# Recognizing a mixed polar and nonpolar face of ferredoxin

This site on ferredoxin sets aromatic rings beside basic side chains and exposed backbone, on a surface of strands edged by loops and a helix. A binder has to cover the nonpolar parts while compensating polar groups for the water they lose.

Target sequence: MKSYRLHTFVCQGKQCSAKGSEAIHESLKEKIRDRGLKGEVKSSRSGCLGVCRETGVAGEYSPVIVVYPEGTWYRNVTIEDVDEIIEKHLKGGQPVERLLHFRLDTKTV

Starting minibinder, 82 residues: GRQSVMTRADIGGRPYNAIVYRLGDDSVTVALWLADPNNDSISLLVQYKDGRVRELAAMVEDPDLLAKHYAAAERAVERLLQ

Predicted complex (target, then binder):
């Protein structure tokens, strides 16, 4: 059974939800469908991804999205960033560098 | 190369999807979610790396059900490695 080419996990932890992560997920889901990526790209809600607790400032990096299989982590994502994420990353294969928190795709170092 | 596989799992008598993402030879991440076309929420996202298990996100509060999720995740990883 084939999986997705790219799969986004949108953090729904307390700090991310307070900054609109549910709307971000819904926007991703709609645009994935509407721009012909359904079946190839998926967006899911996750629980807290834990990034907010890594700092001394609650919510400093919220909202968080991670993209698999690459392991690309985005921080401070807003609803206005969704179009760029879709066009550059989910369609174009290019991470949106200004949003990067860190990236797990280290095998090409 | 990059490898991923999606399978079905029965957890607590209910059907789930399990997707396994492999990142290199040392890291595998599993996402599990109830197989309902209207469900967008994962129940477990867990990384296996260097013999260690890191729970990235979990939406399951019942410890017995969570244990069953982990058992299904381990079986999904075994299927990818075959």
């Amino acid at each position: 059974m084939k999986s997705y080419r790219l799969h986004t996990f949108v953090c729904q932890g307390k700090q991310c939800s307070a900054k609109g992560s549910e709307a971000i997920h819904e926007s991703l889901k709609e645009k994935i469908r509407d721009r012909g990526l359904k079946g190839e790209v998926k967006s899911s809600r996750s629980g807290c991804l834990g990034v907010c607790r890594e700092t001394g400032v609650a919510g400093e990096y919220s909202p968080v999205i991670v993209v698999y299989p690459e392991g690309t982590w985005y921080r401070n994502v807003t609803i206005e960033d969704v179009d760029e994420i879709i066009e550059k990353h989910l369609k174009g294969g290019q991470p949106v560098e200004r949003l990067l928190h860190f990236r797990l795709d280290t095998k090409t170092v | 190369g990059r490898q991923s596989v999606m399978t079905r799992a029965d957890i607590g008598g209910r059907p789930y999807n399990a997707i396994v993402y492999r990142l290199g030879d040392d890291s595998v991440t599993v996402a599990l979610w109830l197989a309902d076309p209207n469900n967008d929420s994962i129940s477990l996202l867990v990384q296996y790396k260097d013999g260690r298990v890191r729970e990235l996100a979990a939406m399951v509060e019942d410890p017995d059900l969570l244990a069953k999720h982990y058992a299904a995740a381990e079986r999904a990883v075994e299927r990818l490695l075959q």

All structures and outcomes here are computed predictions, with no binding measurements behind them. Each mutant is made from, and compared with, the best design so far, called the working design. Replacements are always in the binder.

## 1. T7I, I19Y and I42A

Binder T7 grazes target M1, and I19 rests on target S3. Binder I42 contacts target F9 and S46 and shares a backbone hydrogen bond with target R45. The mutant comes out far behind in the prediction.

Y19 adds a hydrogen bond to the target's Y4 backbone and A42 keeps the old contacts, but the binder shifts, and its Y21 loses target H7 and F9. The cost cannot be assigned to one replacement.

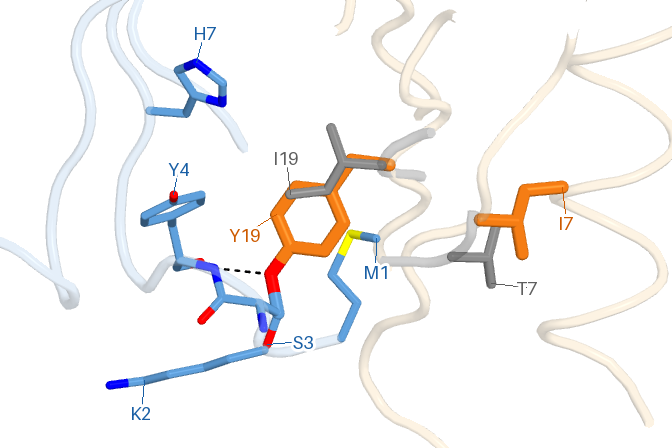
I19Y and T7I near target M1, S3, Y4 and H7, with old side chains gray, new ones orange and target residues blue. Each close-up shows one of several predicted models, with close polar atoms joined by dashes; some don't hold up in repeat predictions, and the text doesn't count them.

## 2. I19W

Tryptophan replaces the second-strand isoleucine that lies against target S3. Predicted binding is much weaker. No reliable placement of the binder emerges, so a poor fit for the bulky ring is only a guess.

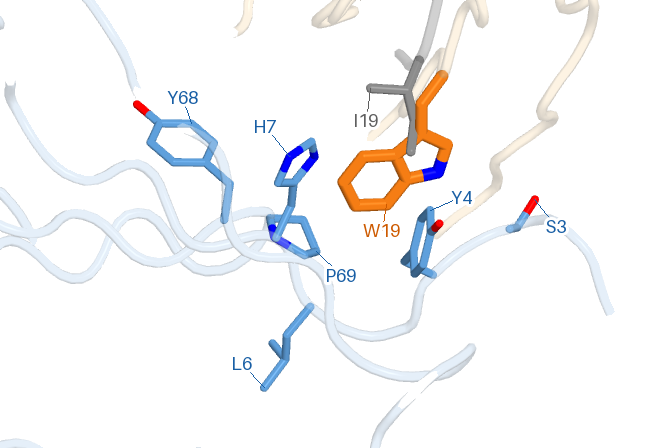
I19W with target S3, Y4, H7 and Y68.

## 3. I19Q, Y21F and L45G

Binder I19 touches target S3, and L45 touches target F9. Binder Y21 hydrogen-bonds to target H7 amid F9, Y68 and P69. This mutant falls far behind in the prediction.

The binder docks differently: Q19 hydrogen-bonds to target Y68 and T106, F21 meets target W73, F102 and L104, and G45 has no lasting partner. Losing a hydroxyl and a leucine side chain together may remove what located the original arrangement.

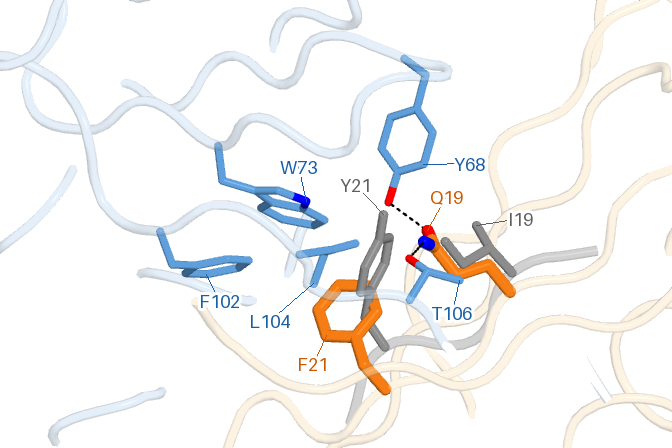
Y21F and I19Q, with the old binder laid onto the new pose, near target Y68, W73, F102, L104 and T106.

## 4. T7I

The first-strand threonine that brushes target M1 is now replaced alone. The mutant is predicted to bind much more weakly.

I7 finds no stable contact and the binder shifts, parting R8 from target M1 and M59 from target G47. So marginal a contact hardly explains the loss, but this replacement may also have burdened mutant 1.

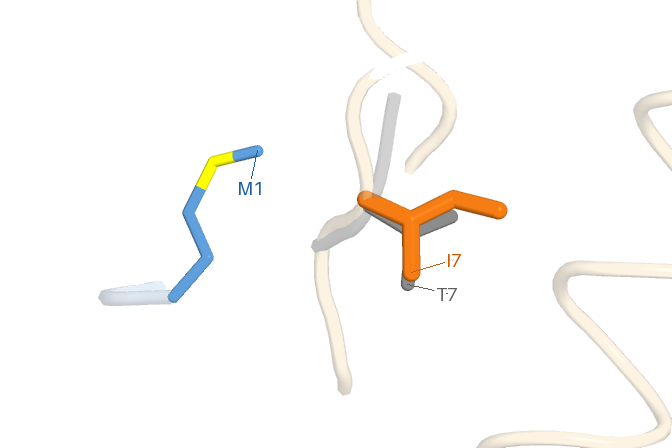
T7I beside target M1.

## 5. T29V

T29, on the binder's third strand, lies against target Y68. With valine there, the mutant comes out ahead in the prediction and becomes the working design.

V29 keeps that contact, and binder L23 and L56 join it on the ring, although binder R8 and Y21 lose target M1 and F9, respectively. Exchanging a hydroxyl for a methyl probably completes a nonpolar patch with little added bulk.

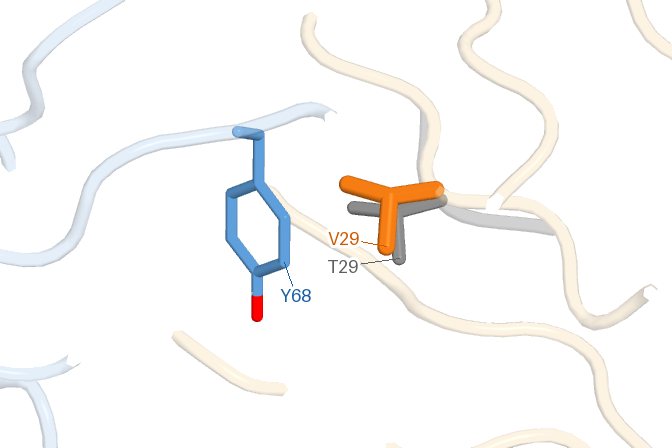
T29V beside target Y68.

## 6. M6K

Binder M6 lies on target M1 and S3. Lysine in its place leaves predicted binding about the same, and the replacement is not kept. K6 only skims the target's first four residues, suggesting that the methionine's packing contributes little.

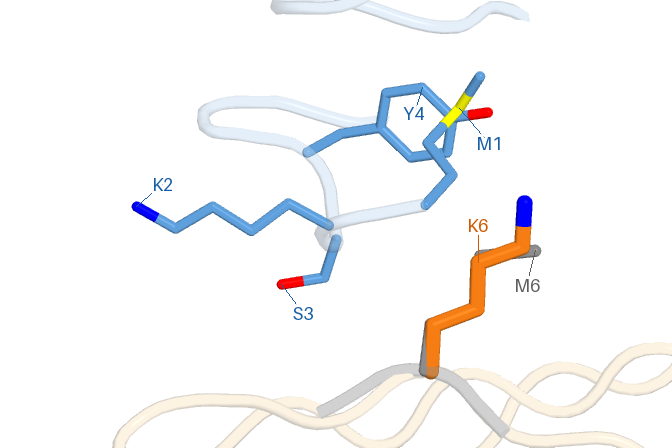
M6K with target M1, K2, S3 and Y4.

## 7. Y21W

Binder Y21 hydrogen-bonds to target H7 and sits against target Y68 and P69. Tryptophan puts the mutant far behind in the prediction.

W21 touches all three and target F9 too, but the hydrogen bond is gone and binder L56 leaves target Y68. Extra surface apparently cannot make up for the tyrosine's fit and well-placed hydroxyl.

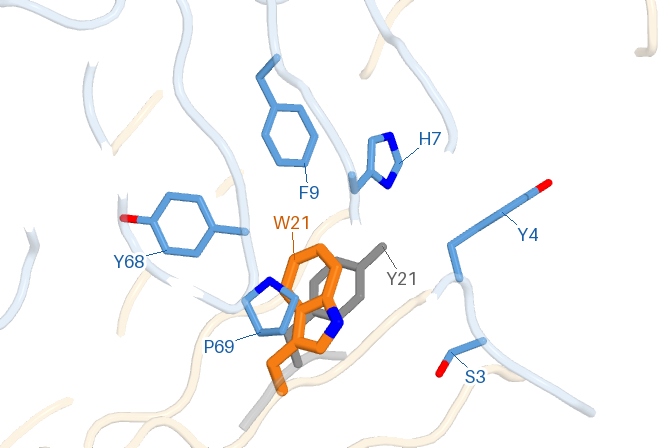
Y21W among target H7, F9, Y68 and P69.

## 8. V5L, G24P and M59E

Binder V5 and G24 have glancing contacts with target S3 and T106, respectively, while M59 rests on target G47. The mutant is predicted to bind more tightly, and all three replacements are carried forward.

L5 and E59 touch what their predecessors did, and the backbone of P24 gains a hydrogen bond to target K107. Proline may steady its loop in a useful shape, though its share is not isolated.

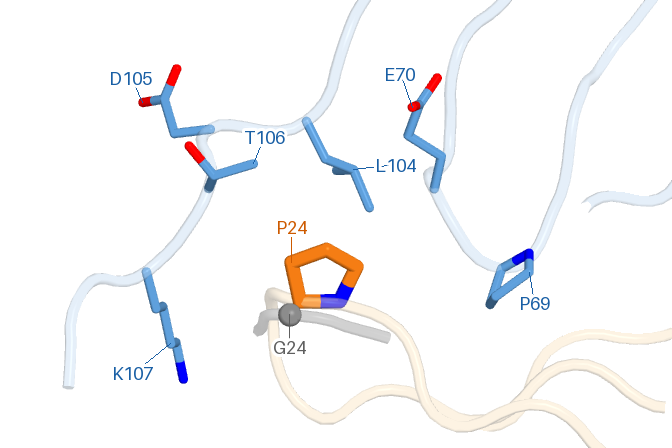
G24P near target P69, E70 and L104 through K107.

## 9. Y21V, D40E and I42E

Binder Y21 hydrogen-bonds to target H7, D40 engages target H25 and K29, and I42 covers target F9 and S44. The latter two binder residues also pair with the backbone of target R45. The prediction places this mutant far behind.

It has no dependable bound structure. Removing an aromatic ring and bringing a charge near target F9 are both plausible causes.

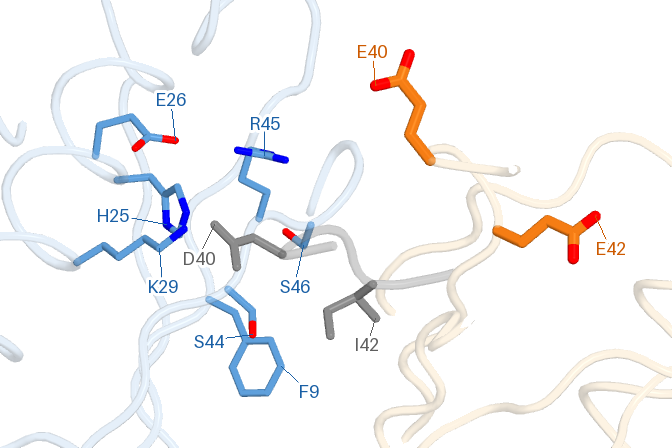
D40E and I42E, with the mutant laid onto the earlier design's pose, near target F9, H25, K29 and R45.

## 10. I19Y, W33E, I42A and E59M

Binder I19 contacts target S3 and Y4, W33 leans on target K42, I42 meets target F9 and S44, and E59 touches target G47. Predicted binding tightens, and the working design takes all four replacements.

E33 forms a salt bridge with target K42 and a hydrogen bond to target S44. Y19 spreads over target Y4, H7 and K42, and M59 along target R45 to G47. A42 retains target F9 and the backbone bond. The new polar pairing is a likely contributor. I19Y and I42A also appear in mutant 1, a reminder that a group's outcome does not describe each member.

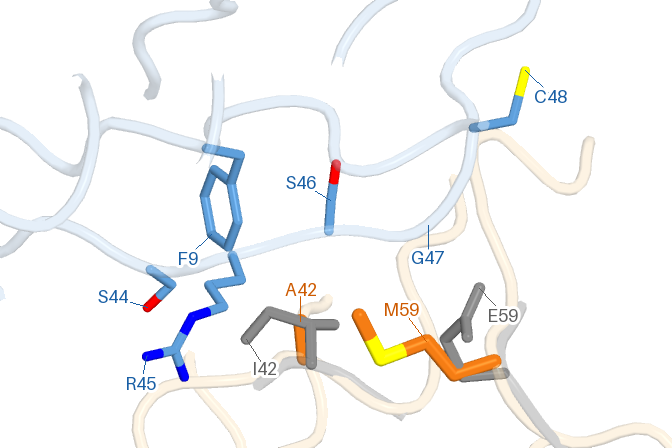
I42A and E59M with target F9 and S44 through C48.

## 11. S41D, V53F and M59F

Binder S41 grazes target R45, V53 has no regular partner, and M59 lies along target R45 to G47. The prediction is essentially level, so the working design stands.

F59 additionally reaches target Q12, while F53 stays uninvolved. D41 gains a salt bridge to target R45 as binder D40 loses its own, so one acid may simply be standing in for another.

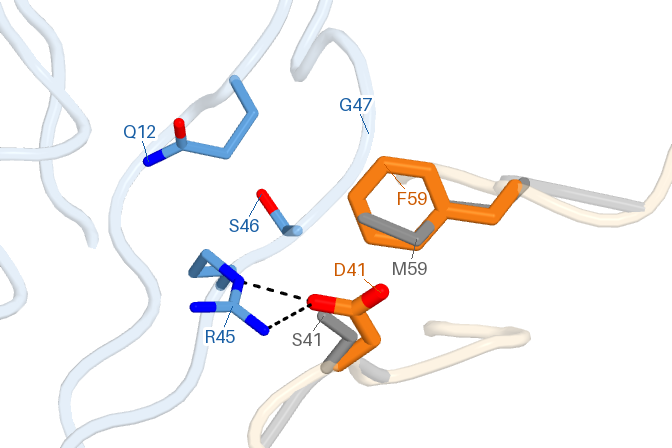
M59F and S41D near target Q12, R45, S46 and G47.

## 12. Y19D

Aspartate replaces the tyrosine covering target Y4, H7 and K42. The mutant roughly ties in the prediction, and Y19 stays. D19 still touches target Y4 and H7 and adds a hydrogen bond to target S3, which may offset the missing ring.

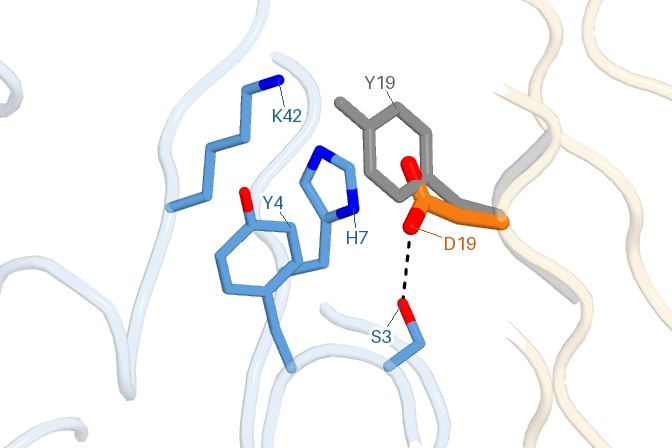
Y19D with target S3, Y4, H7 and K42.

## 13. S4E, L5V, Y19A and L32I

Binder S4 hydrogen-bonds to the backbone of target S3, and Y19 covers target Y4, H7 and K42. Binder L5 scarcely reaches the target, and L32 makes no persistent contact. Much weaker binding is predicted.

E4 touches target S3 without the hydrogen bond, and A19 gives up the tyrosine's packing, while V5 and I32 change no contacts. The losses at positions 4 and 19 are the likelier causes, but cannot be separated.

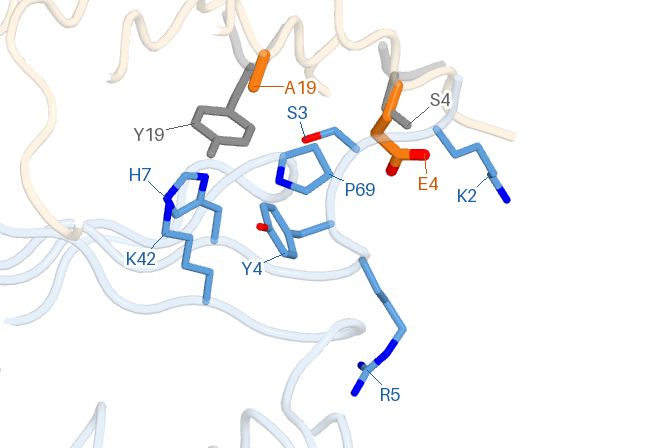
S4E and Y19A near target S3, Y4, H7 and K42.

## 14. E33W

Binder E33, which pairs with target K42 and hydrogen-bonds to target S44, returns to tryptophan. This single replacement comes out far behind in the prediction.

W33 lies against target H7 and K42 but makes neither polar interaction. A carboxylate seems to suit this lysine and serine better than a large ring does, supporting a role for W33E in mutant 10.

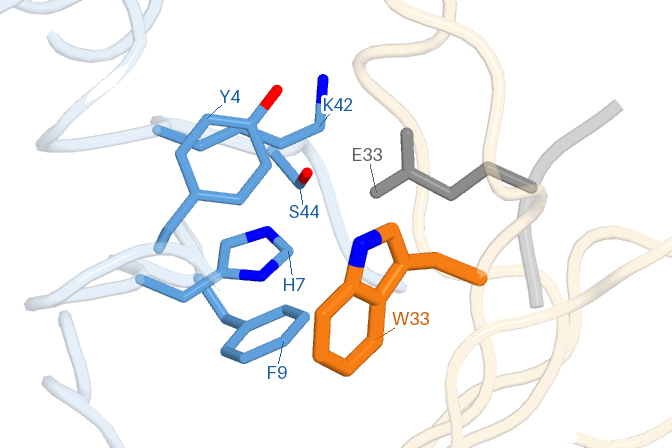
E33W among target H7, F9, K42 and S44.

## 15. D40S, A42L, L56M and A58R

Binder D40 forms salt bridges with target K29 and R45 and a hydrogen bond to target H25. A42 touches target F9, L56 touches target Y68, and A58 brushes target G47. The mutant is expected to bind far more weakly.

S40 preserves the hydrogen bonds but neither salt bridge. L42 adds target S44 and S46, M56 moves to target W73, and R58 has no firm contact. The lost charge is a reasonable suspect, though it is not tested alone.

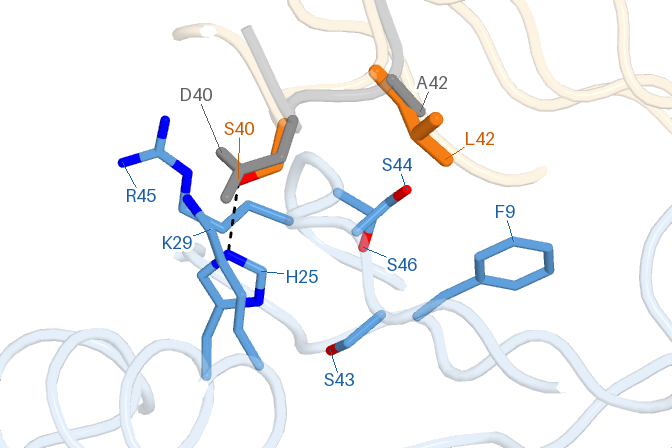
D40S and A42L with target F9, H25, K29 and R45.

## 16. L5M, V29M and L45W

Binder L5 skims target M1 and S3, V29 meets target Y68, and L45 contacts target F9 and Y68. In the prediction, the mutant trails by a wide margin.

M5 remains peripheral. M29 adds target F9 and W45 adds target L49 and V66, yet binder Y21 and L56 both lose target Y68. The larger side chains probably crowd their neighbors off that ring.

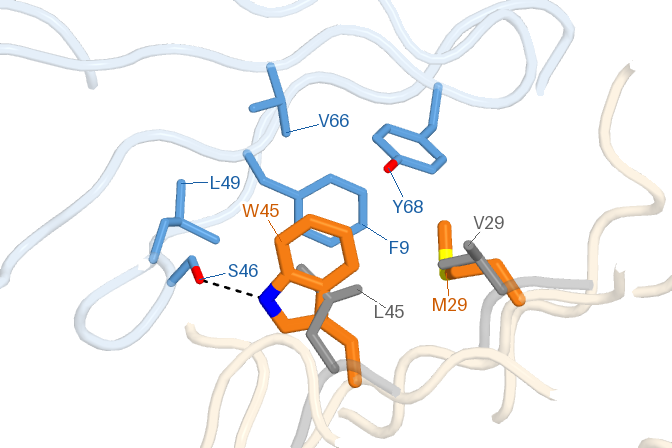
L45W and V29M near target F9, L49, V66 and Y68.

## 17. L56V

L56, on the binder's fifth strand, rests against target Y68. Shortening it makes little difference to predicted binding, and leucine is retained. V56 contacts target W73 instead, so this edge of the nonpolar patch appears adaptable.

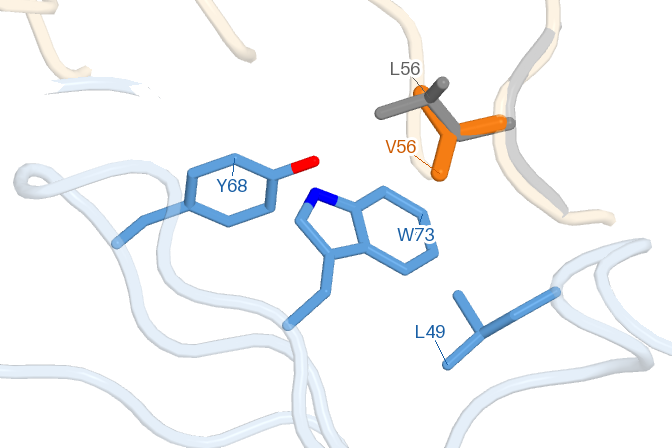
L56V with target L49, Y68 and W73.

## 18. S41D, A58T and K68R

Binder S41 and A58 lightly touch target R45 and G47, respectively, and the binder's helical K68 has no consistent contact. The mutant draws about even in the prediction and is set aside.

T58 and R68 gain no partners. D41 again takes the salt bridge to target R45 from binder D40, apparently an even exchange.

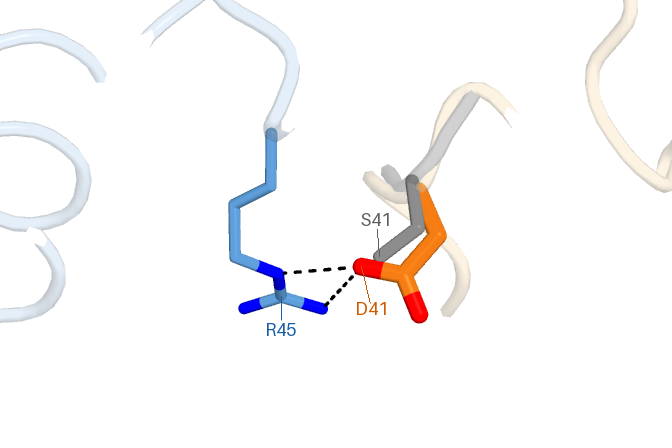
S41D beside target R45.

## 19. S41W

Tryptophan replaces the loop serine that just reaches target R45. Predicted binding hardly moves, and the working design is unchanged.

W41 lies on target Q12, R45 and S46, while salt bridges disappear between binder D40 and target R45 and between binder E33 and target K42. New packing may balance those losses. The result also suggests that the value of E33 goes beyond its salt bridge.

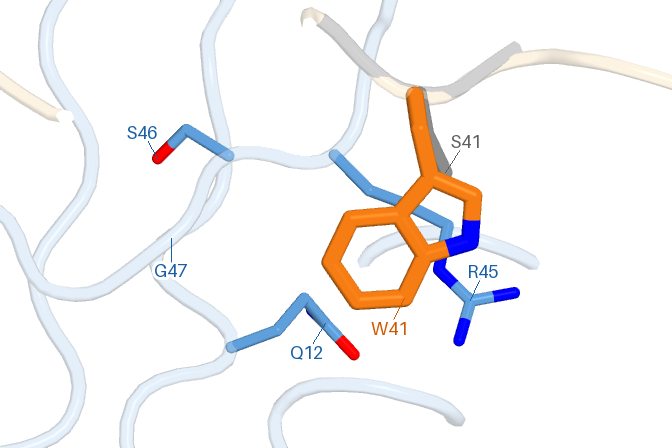
S41W near target Q12, R45, S46 and G47.

## What this ferredoxin surface asks of a binder

The best design overall is mutant 10, which comes out far ahead of the start in the prediction and has a confidently modelled interface. It differs from the start by V5L, I19Y, G24P, T29V, W33E and I42A.

Final sequence: GRQSLMTRADIGGRPYNAYVYRLPDDSVVVALELADPNNDSASLLVQYKDGRVRELAAMVEDPDLLAKHYAAAERAVERLLQ

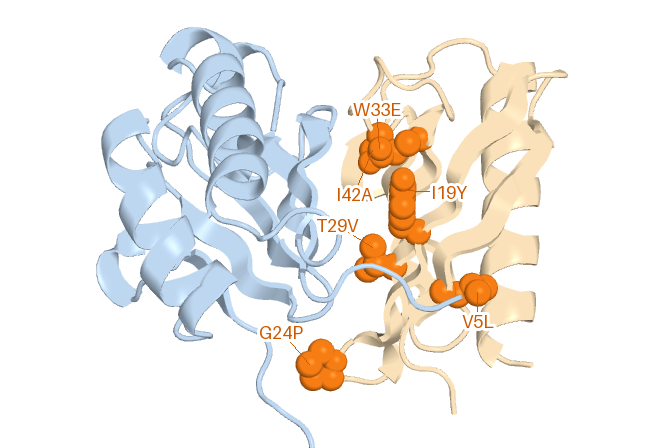
The whole final complex, with the target pale blue, the binder pale orange and side chains that differ from the start as orange spheres.

The predictions favor a closely fitted nonpolar cover for target F9 and Y68, supplied by binder L23, V29, A31, A42, L45 and L56. Valine is preferred to threonine at position 29. Beside this patch, position 21 is best served by a tyrosine that hydrogen-bonds to target H7.

Around that center, they favor polar partners: glutamate at binder position 33 facing target K42 and S44 and, less certainly, aspartate at 40 facing target H25, K29 and R45. Hydrogen bonds to the target's backbone tie binder positions 40 and 42 to R45, position 4 to S3, and position 6 to M1. Binder positions 6, 41 and 56 tolerate the alternatives tried singly, and 19 accepts tyrosine or aspartate.

The predictions disfavor isoleucine at binder position 7, tryptophan at 19, 21 or 33, and probably added bulk at 29 and 45 together. On this surface, extra contact tends to bring no predicted gain when it displaces a hydrogen bond or a well-seated neighbor.